# Fitting a nanobody to a putative uroporphyrin-III C-methyltransferase

A tryptophan on a strand, with charged residues on either side, marks this site on a putative uroporphyrin-III C-methyltransferase from Gammaproteobacteria. All structures and binding effects here come from computer prediction, not from experiments.

Target: MIVCKRVYEDKDGYNEGYRVLVDKLWPRGVKKADFHYDEWNKAVAPSTELRKWFHETEDFAEFTQRYNKELEASPENWQSLLAIAKEKSLVLLYSGKDEQHNNAVVLKNFLEHRLSEIK

Starting nanobody: QVQLVESGGGLVQAGGSLRLSCAASGFTFSSNNMHWYRQAPGKEREWVAAILAKGNSTHYADSVKGRFTISRDNAKNTVYLQMNSLKPEDTAVYYCNVRINDEDEDADTYWGQGTQVTVSA

Predicted structure:
């Protein structure tokens, strides 16, 4: 099971699953000592260019297509996450305000598709 | 300044064992997750195993689970890959990898030069 969880809405402190931050930037106002995570994987996050482009345009459909291409070009960045998701819940942590149109949602769908192909 | 140096590769018969080492320098080893990858001739580089800095938990690709064991020695700044029950399909160049995160910059990804493992039938 792969779930997306916004860092600022993750207040219960549950250590459920494998918790990976998938943003390029560390969340503002969050101290590493106070935040429960297993990995910060900046490399799997959208490129800085794509993140800035999406901030300007808010075109989620095009963002999704371009981010999927970045993921396909660099499988080394997410292969471990795919393997972990087979064994336990994978929690994709993100900081953006839009809980439906963000990089973690795109990554979740990408990994779920890859899991269905392995069957 | 960051350096990863793999060693321990070689030629081995199927069913045999090898232990790979990766000596690390130029960063705080104990605070970073360490990975092994491999690349077989004509194939894409693939992830093999990881060992986390937090709690030393380990994770493996399905193709090596039960046969390979990743470990680390923080006093020696070294990560290991114990490879048992080797198969010809394990033939590859094995790479040590670290992703070092700076809060204000993109992730810096570092690779070793690799060590060749050849498993004969």
């Amino acid at each position: 099971m792969i779930v997306c969880k916004r860092v600022y809405e993750d207040k219960d402190g549950y250590n459920e699953g494998y918790r990976v931050l998938v943003d390029k930037l560390w969340p503002r106002g969050v101290k590493k000592a106070d935040f429960h995570y297993d990995e910060w994987n900046k490399a799997v996050a959208p490129s800085t260019e794509l993140r800035k482009w999406f901030h300007e345009t808010e075109d989620f459909a095009e963002f999704t297509q371009r981010y999927n291409k970045e993921l396909e070009a660099s499988p080394e960045n997410w292969q471990s996450l795919l393997a972990i998701a087979k064994e336990k819940s994978l929690v994709l942590l993100y900081s953006g305000k839009d809980e439906q149109h963000n990089n973690a949602v795109v990554l979740k769908n990408f990994l779920e598709h890859r899991l269905s192909e392995i069957k | 300044q960051v350096q990863l140096v793999e060693s321990g590769g070689g030629l081995v018969q199927a069913g045999g064992s090898l232990r790979l080492s990766c000596a690390a320098s130029g960063f705080t080893f104990s605070s970073n997750n360490m990975h092994w990858y491999r690349q077989a001739p004509g194939k894409e580089r693939e992830w093999v195993a990881a060992i986390l800095a937090k709690g030393n938990s380990t994770h493996y690709a399905d193709s090596v689970k039960g046969r390979f064991t990743i470990s680390r020695d923080n006093a020696k700044n070294t990560v290991y890959l114990q490879m048992n029950s080797l198969k010809p399909e394990d033939t590859a160049v094995y790479y040590c990898n670290v992703r070092i995160n700076d809060e204000d910059e993109d992730a810096d990804t570092y690779w070793g030069q690799g060590t060749q493992v050849t498993v004969s039938a």

Numbering runs sequentially along each chain, not by an antibody scheme. Residues belong to the nanobody unless marked as the target's. At the start, the framework lies against a target helix, loop CDR2 covers target Y18, and loop CDR3 meets the strand carrying target W40. Each candidate is compared with the working design, the best so far.

## Candidate 1

What comes of E to D at position 103 and A to Y at 107, both in CDR3?

Result: Computed binding is about level, and neither mutation is kept. Y107 rests on target K42 and A43, which alanine only grazes, while D103 stays peripheral. Lost backbone hydrogen bonds at W47 and E105 may offset the added packing.

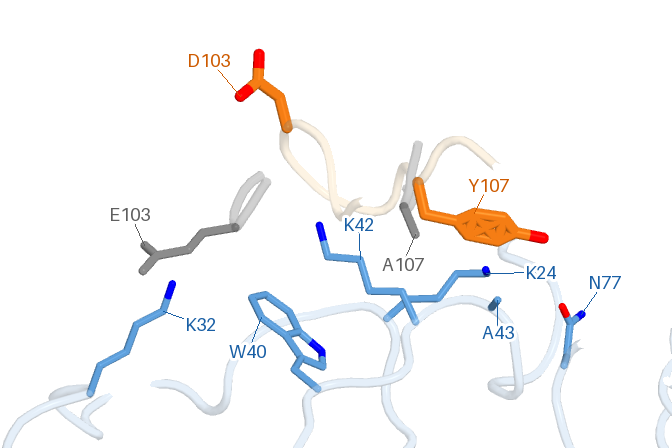
Positions 107 (A to Y) and 103 (E to D), old side chains gray and new orange, with target K42 and A43 in blue. Throughout, dashed lines are the polar contacts of just the one model drawn; only those that persist from model to model count as bonds in the text.

## Candidate 2

What about H to N at position 35 in CDR1, with R to Y at 99, E to I at 105 and D to Y at 106 in CDR3?

Result: Binding is predicted to be far worse. No reliable pose emerges, so the cause is uncertain, though removing R99's salt bridge to target E39 is a suspect.

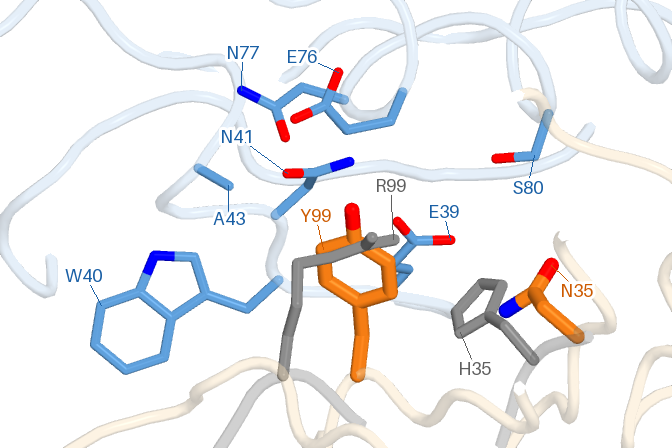
Positions 99 (R to Y) and 35 (H to N), with target E39 and S80.

## Candidate 3

How do N to Q at position 33 in CDR1 and N to S at 101 in CDR3 fare?

Result: They are expected to hurt. Q33 gains a hydrogen bond to target E39, but the shorter serine loses asparagine's bond to the target W40 backbone and most of its packing.

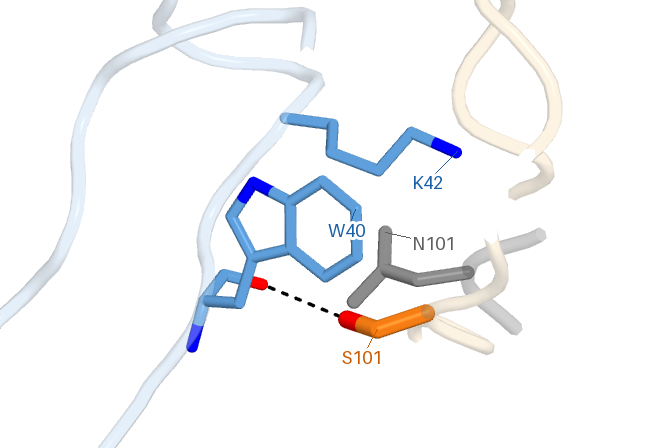
Position 101 (N to S), with target W40 and K42.

## Candidate 4

What follows from K to R at position 54 in CDR2, N to D at 101 and E to D at 103?

Result: Computed binding goes up, and this becomes the working design. Both aspartates form salt bridges with target K32, and D101 trades its hydrogen bond to target W40 for one to target Y37. R54 bonds to that tyrosine's backbone, where lysine made little contact. Charge pairing plausibly helps, but no mutation is isolated.

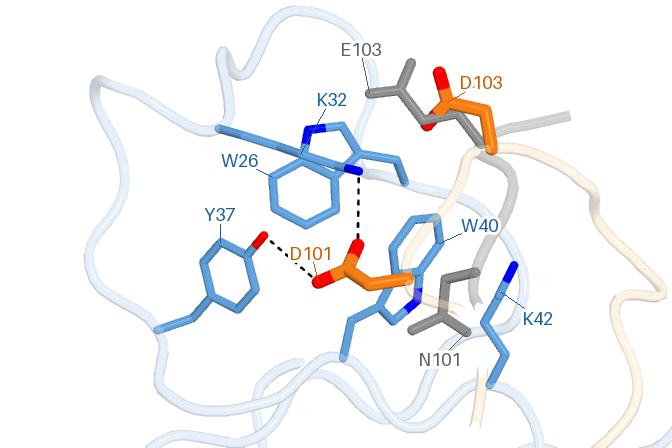
Positions 101 (N to D) and 103 (E to D), with target K32, Y37 and W40.

## Candidate 5

What happens with L to W at position 52 in CDR2, plus I to F at 100, D to Y at 106 and T to L at 109 in CDR3?

Result: Computed binding drops sharply, with no dependable pose. L52 fits against target Y18 and D38, where tryptophan may be too large.

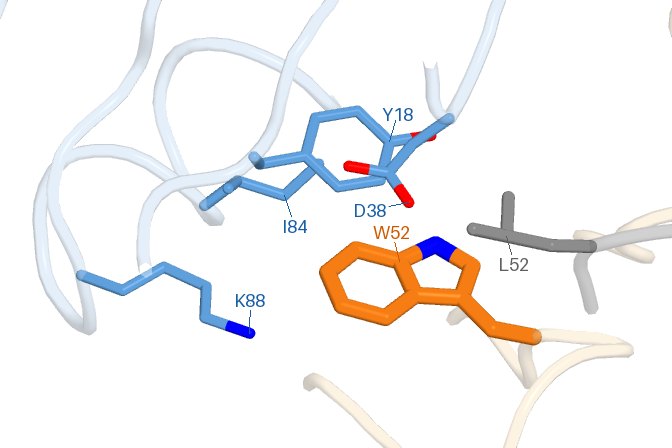
Position 52 (L to W), with target Y18 and D38.

## Candidate 6

How about R to Q at position 99, D to E at 103 and E to D at 105?

Result: A weaker binder is expected. Q99 finds target N41 and A43, but the three positions lose their respective salt bridges to target E39, K32 and R51. Keeping a charge need not keep its partner.

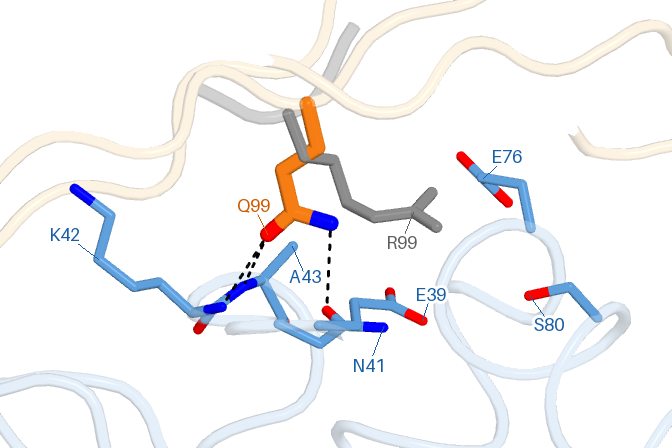
Position 99 (R to Q), with target E39, N41 and A43.

## Candidate 7

What do R to P at position 54, D to F at 103, D to E at 104 and D to S at 106 do?

Result: Computed binding goes down. Proline cannot donate arginine's hydrogen bond to target Y37, and position 104 loses its backbone bond to target K42. F103 lies against target W26 and W40 but forfeits the salt bridge to target K32.

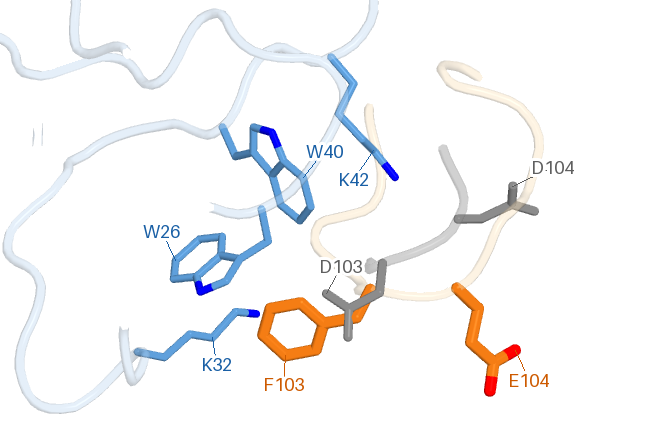
Positions 103 (D to F) and 104 (D to E), with target W26, K32, W40 and K42.

## Candidate 8

And R to Y at position 54, D to S at 104 and D to E at 106?

Result: This candidate is predicted to bind much worse. S104 and E106 add hydrogen bonds to target K42 and T48, while Y54 lets go of target Y37. Losing arginine may matter, but the contacts hardly explain so large a fall.

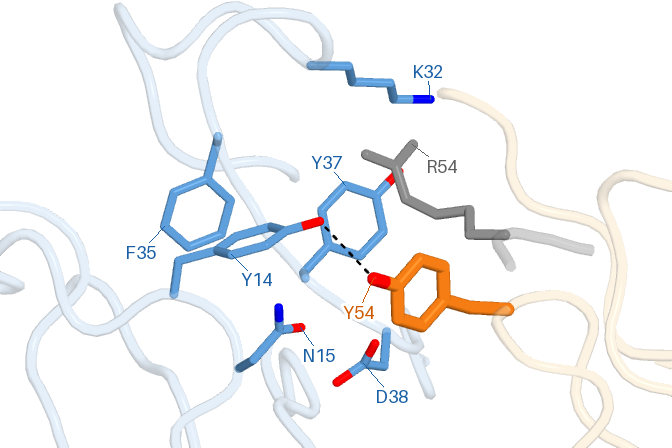
Position 54 (R to Y), with target Y37 and D38.

## Candidate 9

What comes of L to I at position 52, S to D at 57, E to G at 105 and A to S at 107?

Result: The set is expected to help and joins the working design. In a shifted pose, D57 pairs with target K88, where serine had no partner, and S107 settles against target W40 and K42. I52 still meets target Y18, and framework R45 gains a salt bridge to target E76. Glycine gives up E105's contacts, perhaps letting CDR3 resettle.

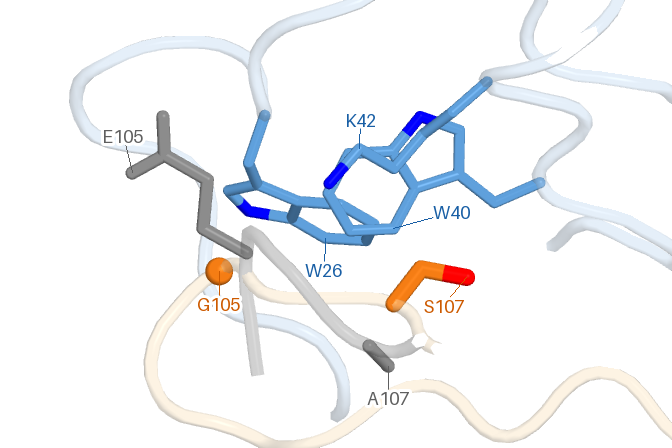
Positions 105 (E to G) and 107 (A to S), with target W26, W40 and K42, the old binder overlaid on the new pose.

## Candidate 10

How do N to Y at position 33, I to M at 52, T to R at 58 and H to W at 59 fare?

Result: A far weaker binder is expected, and its placement is unresolved. In the working design, N33 hydrogen-bonds to target Y18 and D38, and H59 to target E87. Larger rings may not fit there.

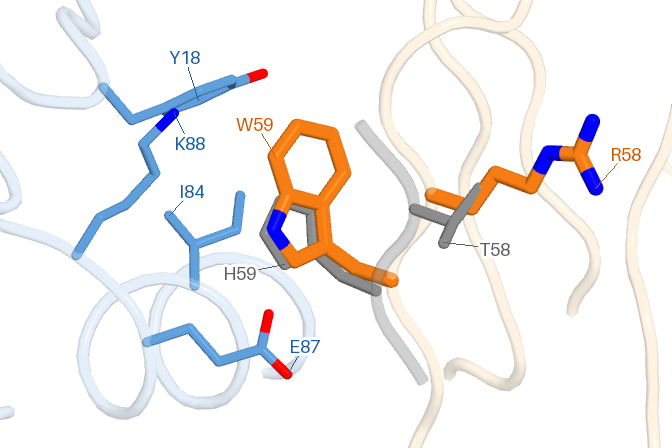
Positions 59 (H to W) and 58 (T to R), with target I84 and E87.

## Candidate 11

What about H to Y at position 35, I to V at 52 and D to L at 101?

Result: Computed binding falls steeply. Y35 gains a hydrogen bond to target E39, and V52 retains target Y18. L101 still touches target W40 but loses the bonds to target K32 and Y37, suggesting that packing alone is insufficient there.

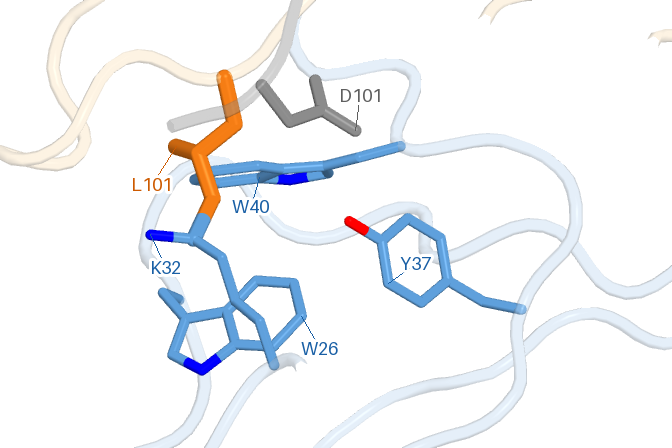
Position 101 (D to L), with target K32, Y37 and W40.

## Candidate 12

What follows from R to K at position 54, D to N at 101 and D to E at 103?

Result: Restoring these starting residues is expected to hurt greatly. The pose shifts, and lysine loses arginine's hydrogen bond to target G17 and salt bridge to target D38. N101 leaves target K32 and Y37 to bond with the target W40 backbone. This supports candidate 4's mutations as a group.

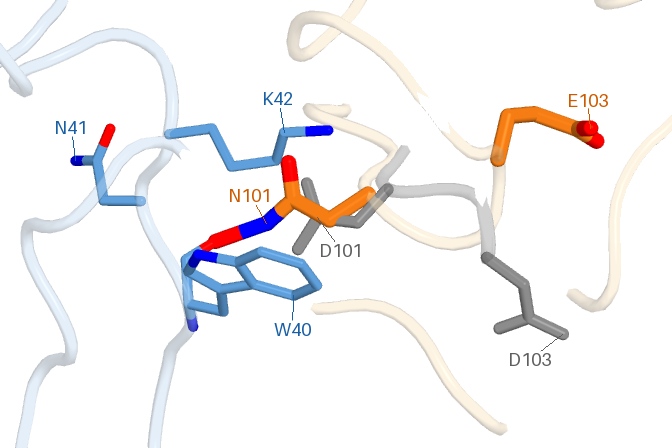
Positions 101 (D to N) and 103 (D to E), with target W40 and K42, the old binder overlaid on the new pose.

## Candidate 13

What happens with R to N at position 99 and G to D at 105?

Result: Binding is predicted to be much worse. N99 bonds to the target W40 backbone and D105 meets target L25, but the salt bridge to target E39 disappears. Every candidate replacing R99 fares worse, suggesting that its reach and charge matter, though it never changes alone.

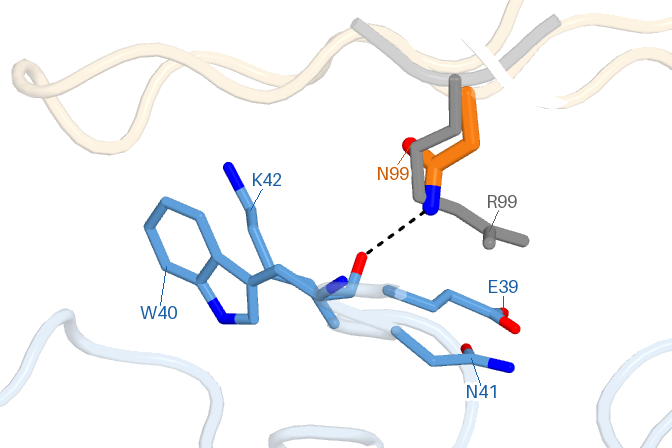
Position 99 (R to N), with target E39 and W40.

## Candidate 14

How about I to L at position 52, D to S at 57 and G to L at 105?

Result: Computed binding goes far down. L52 keeps target Y18, and L105 merely brushes target K42. Serine's loss of the salt bridge to target K88 may contribute, as may the lost links from R45 and R54 to target E76 and G17.

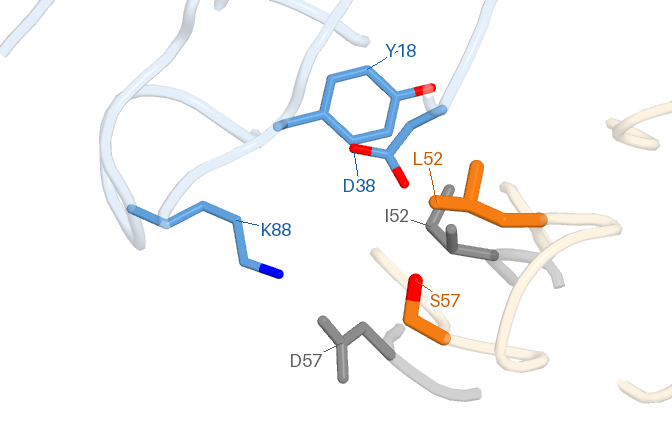
Positions 52 (I to L) and 57 (D to S), with target Y18 and K88.

## Candidate 15

What do D to N at position 101, G to V at 105 and S to P at 107 do?

Result: The candidate is predicted to bind worse. N101 holds target Y37 but loses target K32, and proline abandons serine's packing against target W40 and K42. A new backbone bond from V105 to target K42 apparently does not compensate.

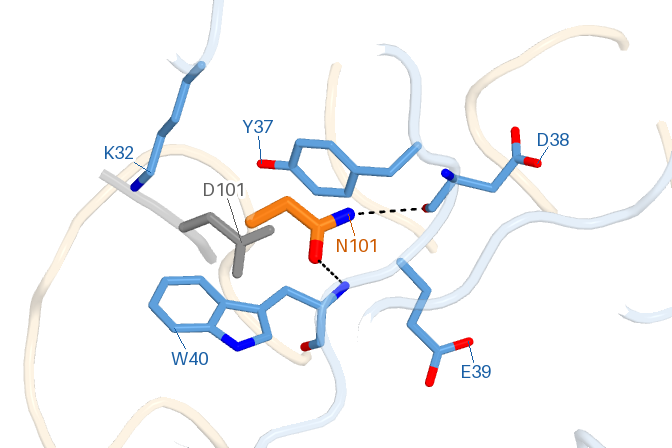
Position 101 (D to N), with target K32, Y37 and W40.

## Candidate 16

What comes of G to D at position 55 in CDR2 and D to Y at 108 in CDR3?

Result: A stronger binder is expected, and both mutations enter the working design. Where glycine had no partner, D55 joins D57 in pairing with target K88, although positive R54 now also lies near that lysine. Position 108 makes no lasting contact before or after, so the salt bridge is the likelier, though unproven, explanation.

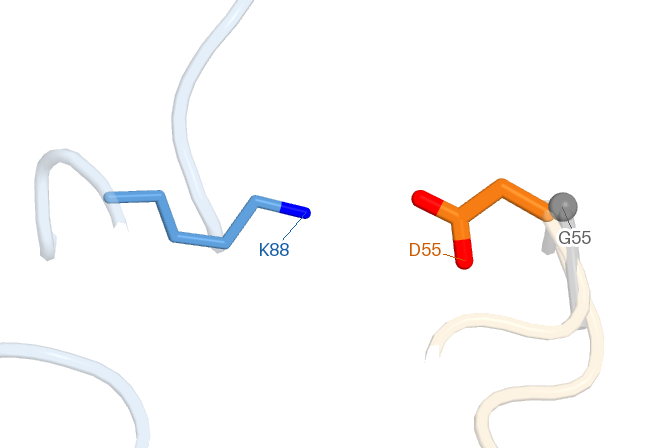
Position 55 (G to D), with target K88.

## Candidate 17

How do N to D at position 33, R to D at 54, D to N at 102 and D to E at 106 fare?

Result: Computed binding drops greatly, leaving no trustworthy pose. N33 and R54 both engage target D38 in the working design, so acids at these positions may be repelled.

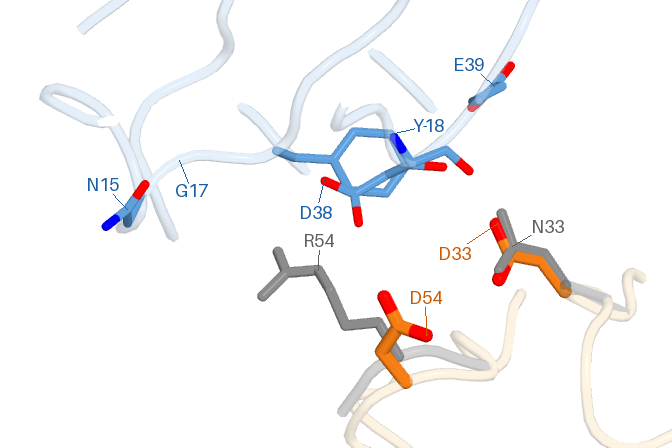
Positions 54 (R to D) and 33 (N to D), with target G17, Y18 and D38, the variant overlaid on the earlier pose.

## What the target wants

The best design is candidate 16, which combines its own mutations with those of candidates 4 and 9. It is predicted to bind far better than the start, in a confidently modelled pose.

Final nanobody: QVQLVESGGGLVQAGGSLRLSCAASGFTFSSNNMHWYRQAPGKEREWVAAIIARDNDTHYADSVKGRFTISRDNAKNTVYLQMNSLKPEDTAVYYCNVRIDDDDGDSYTYWGQGTQVTVSA

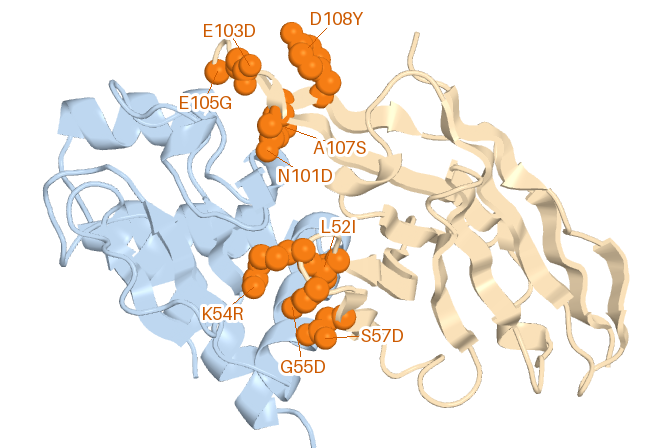
The final complex, target pale blue and binder pale orange, with side chains that differ from the start as orange spheres.

The predictions favor charges matched to their local partners: aspartates at 55 and 57 for target K88, arginine at 54 for target D38, and arginine at 99 for target E39. Around target W40, they favor aspartate at 101, which also holds target K32 and Y37, together with glycine at 105 and serine at 107.

N33 and aliphatic I52 cover target Y18. W47 and H59 lie along the target helix, while D62 and K65 pair with target K86 and E87, though these framework residues and W47 are never varied.

The predictions disfavor combinations that put bulky rings at 33, 52 or 59, place acids beside target D38, or replace R54, D57, R99 or D101. Because mutations come in groups, each preference remains an inference.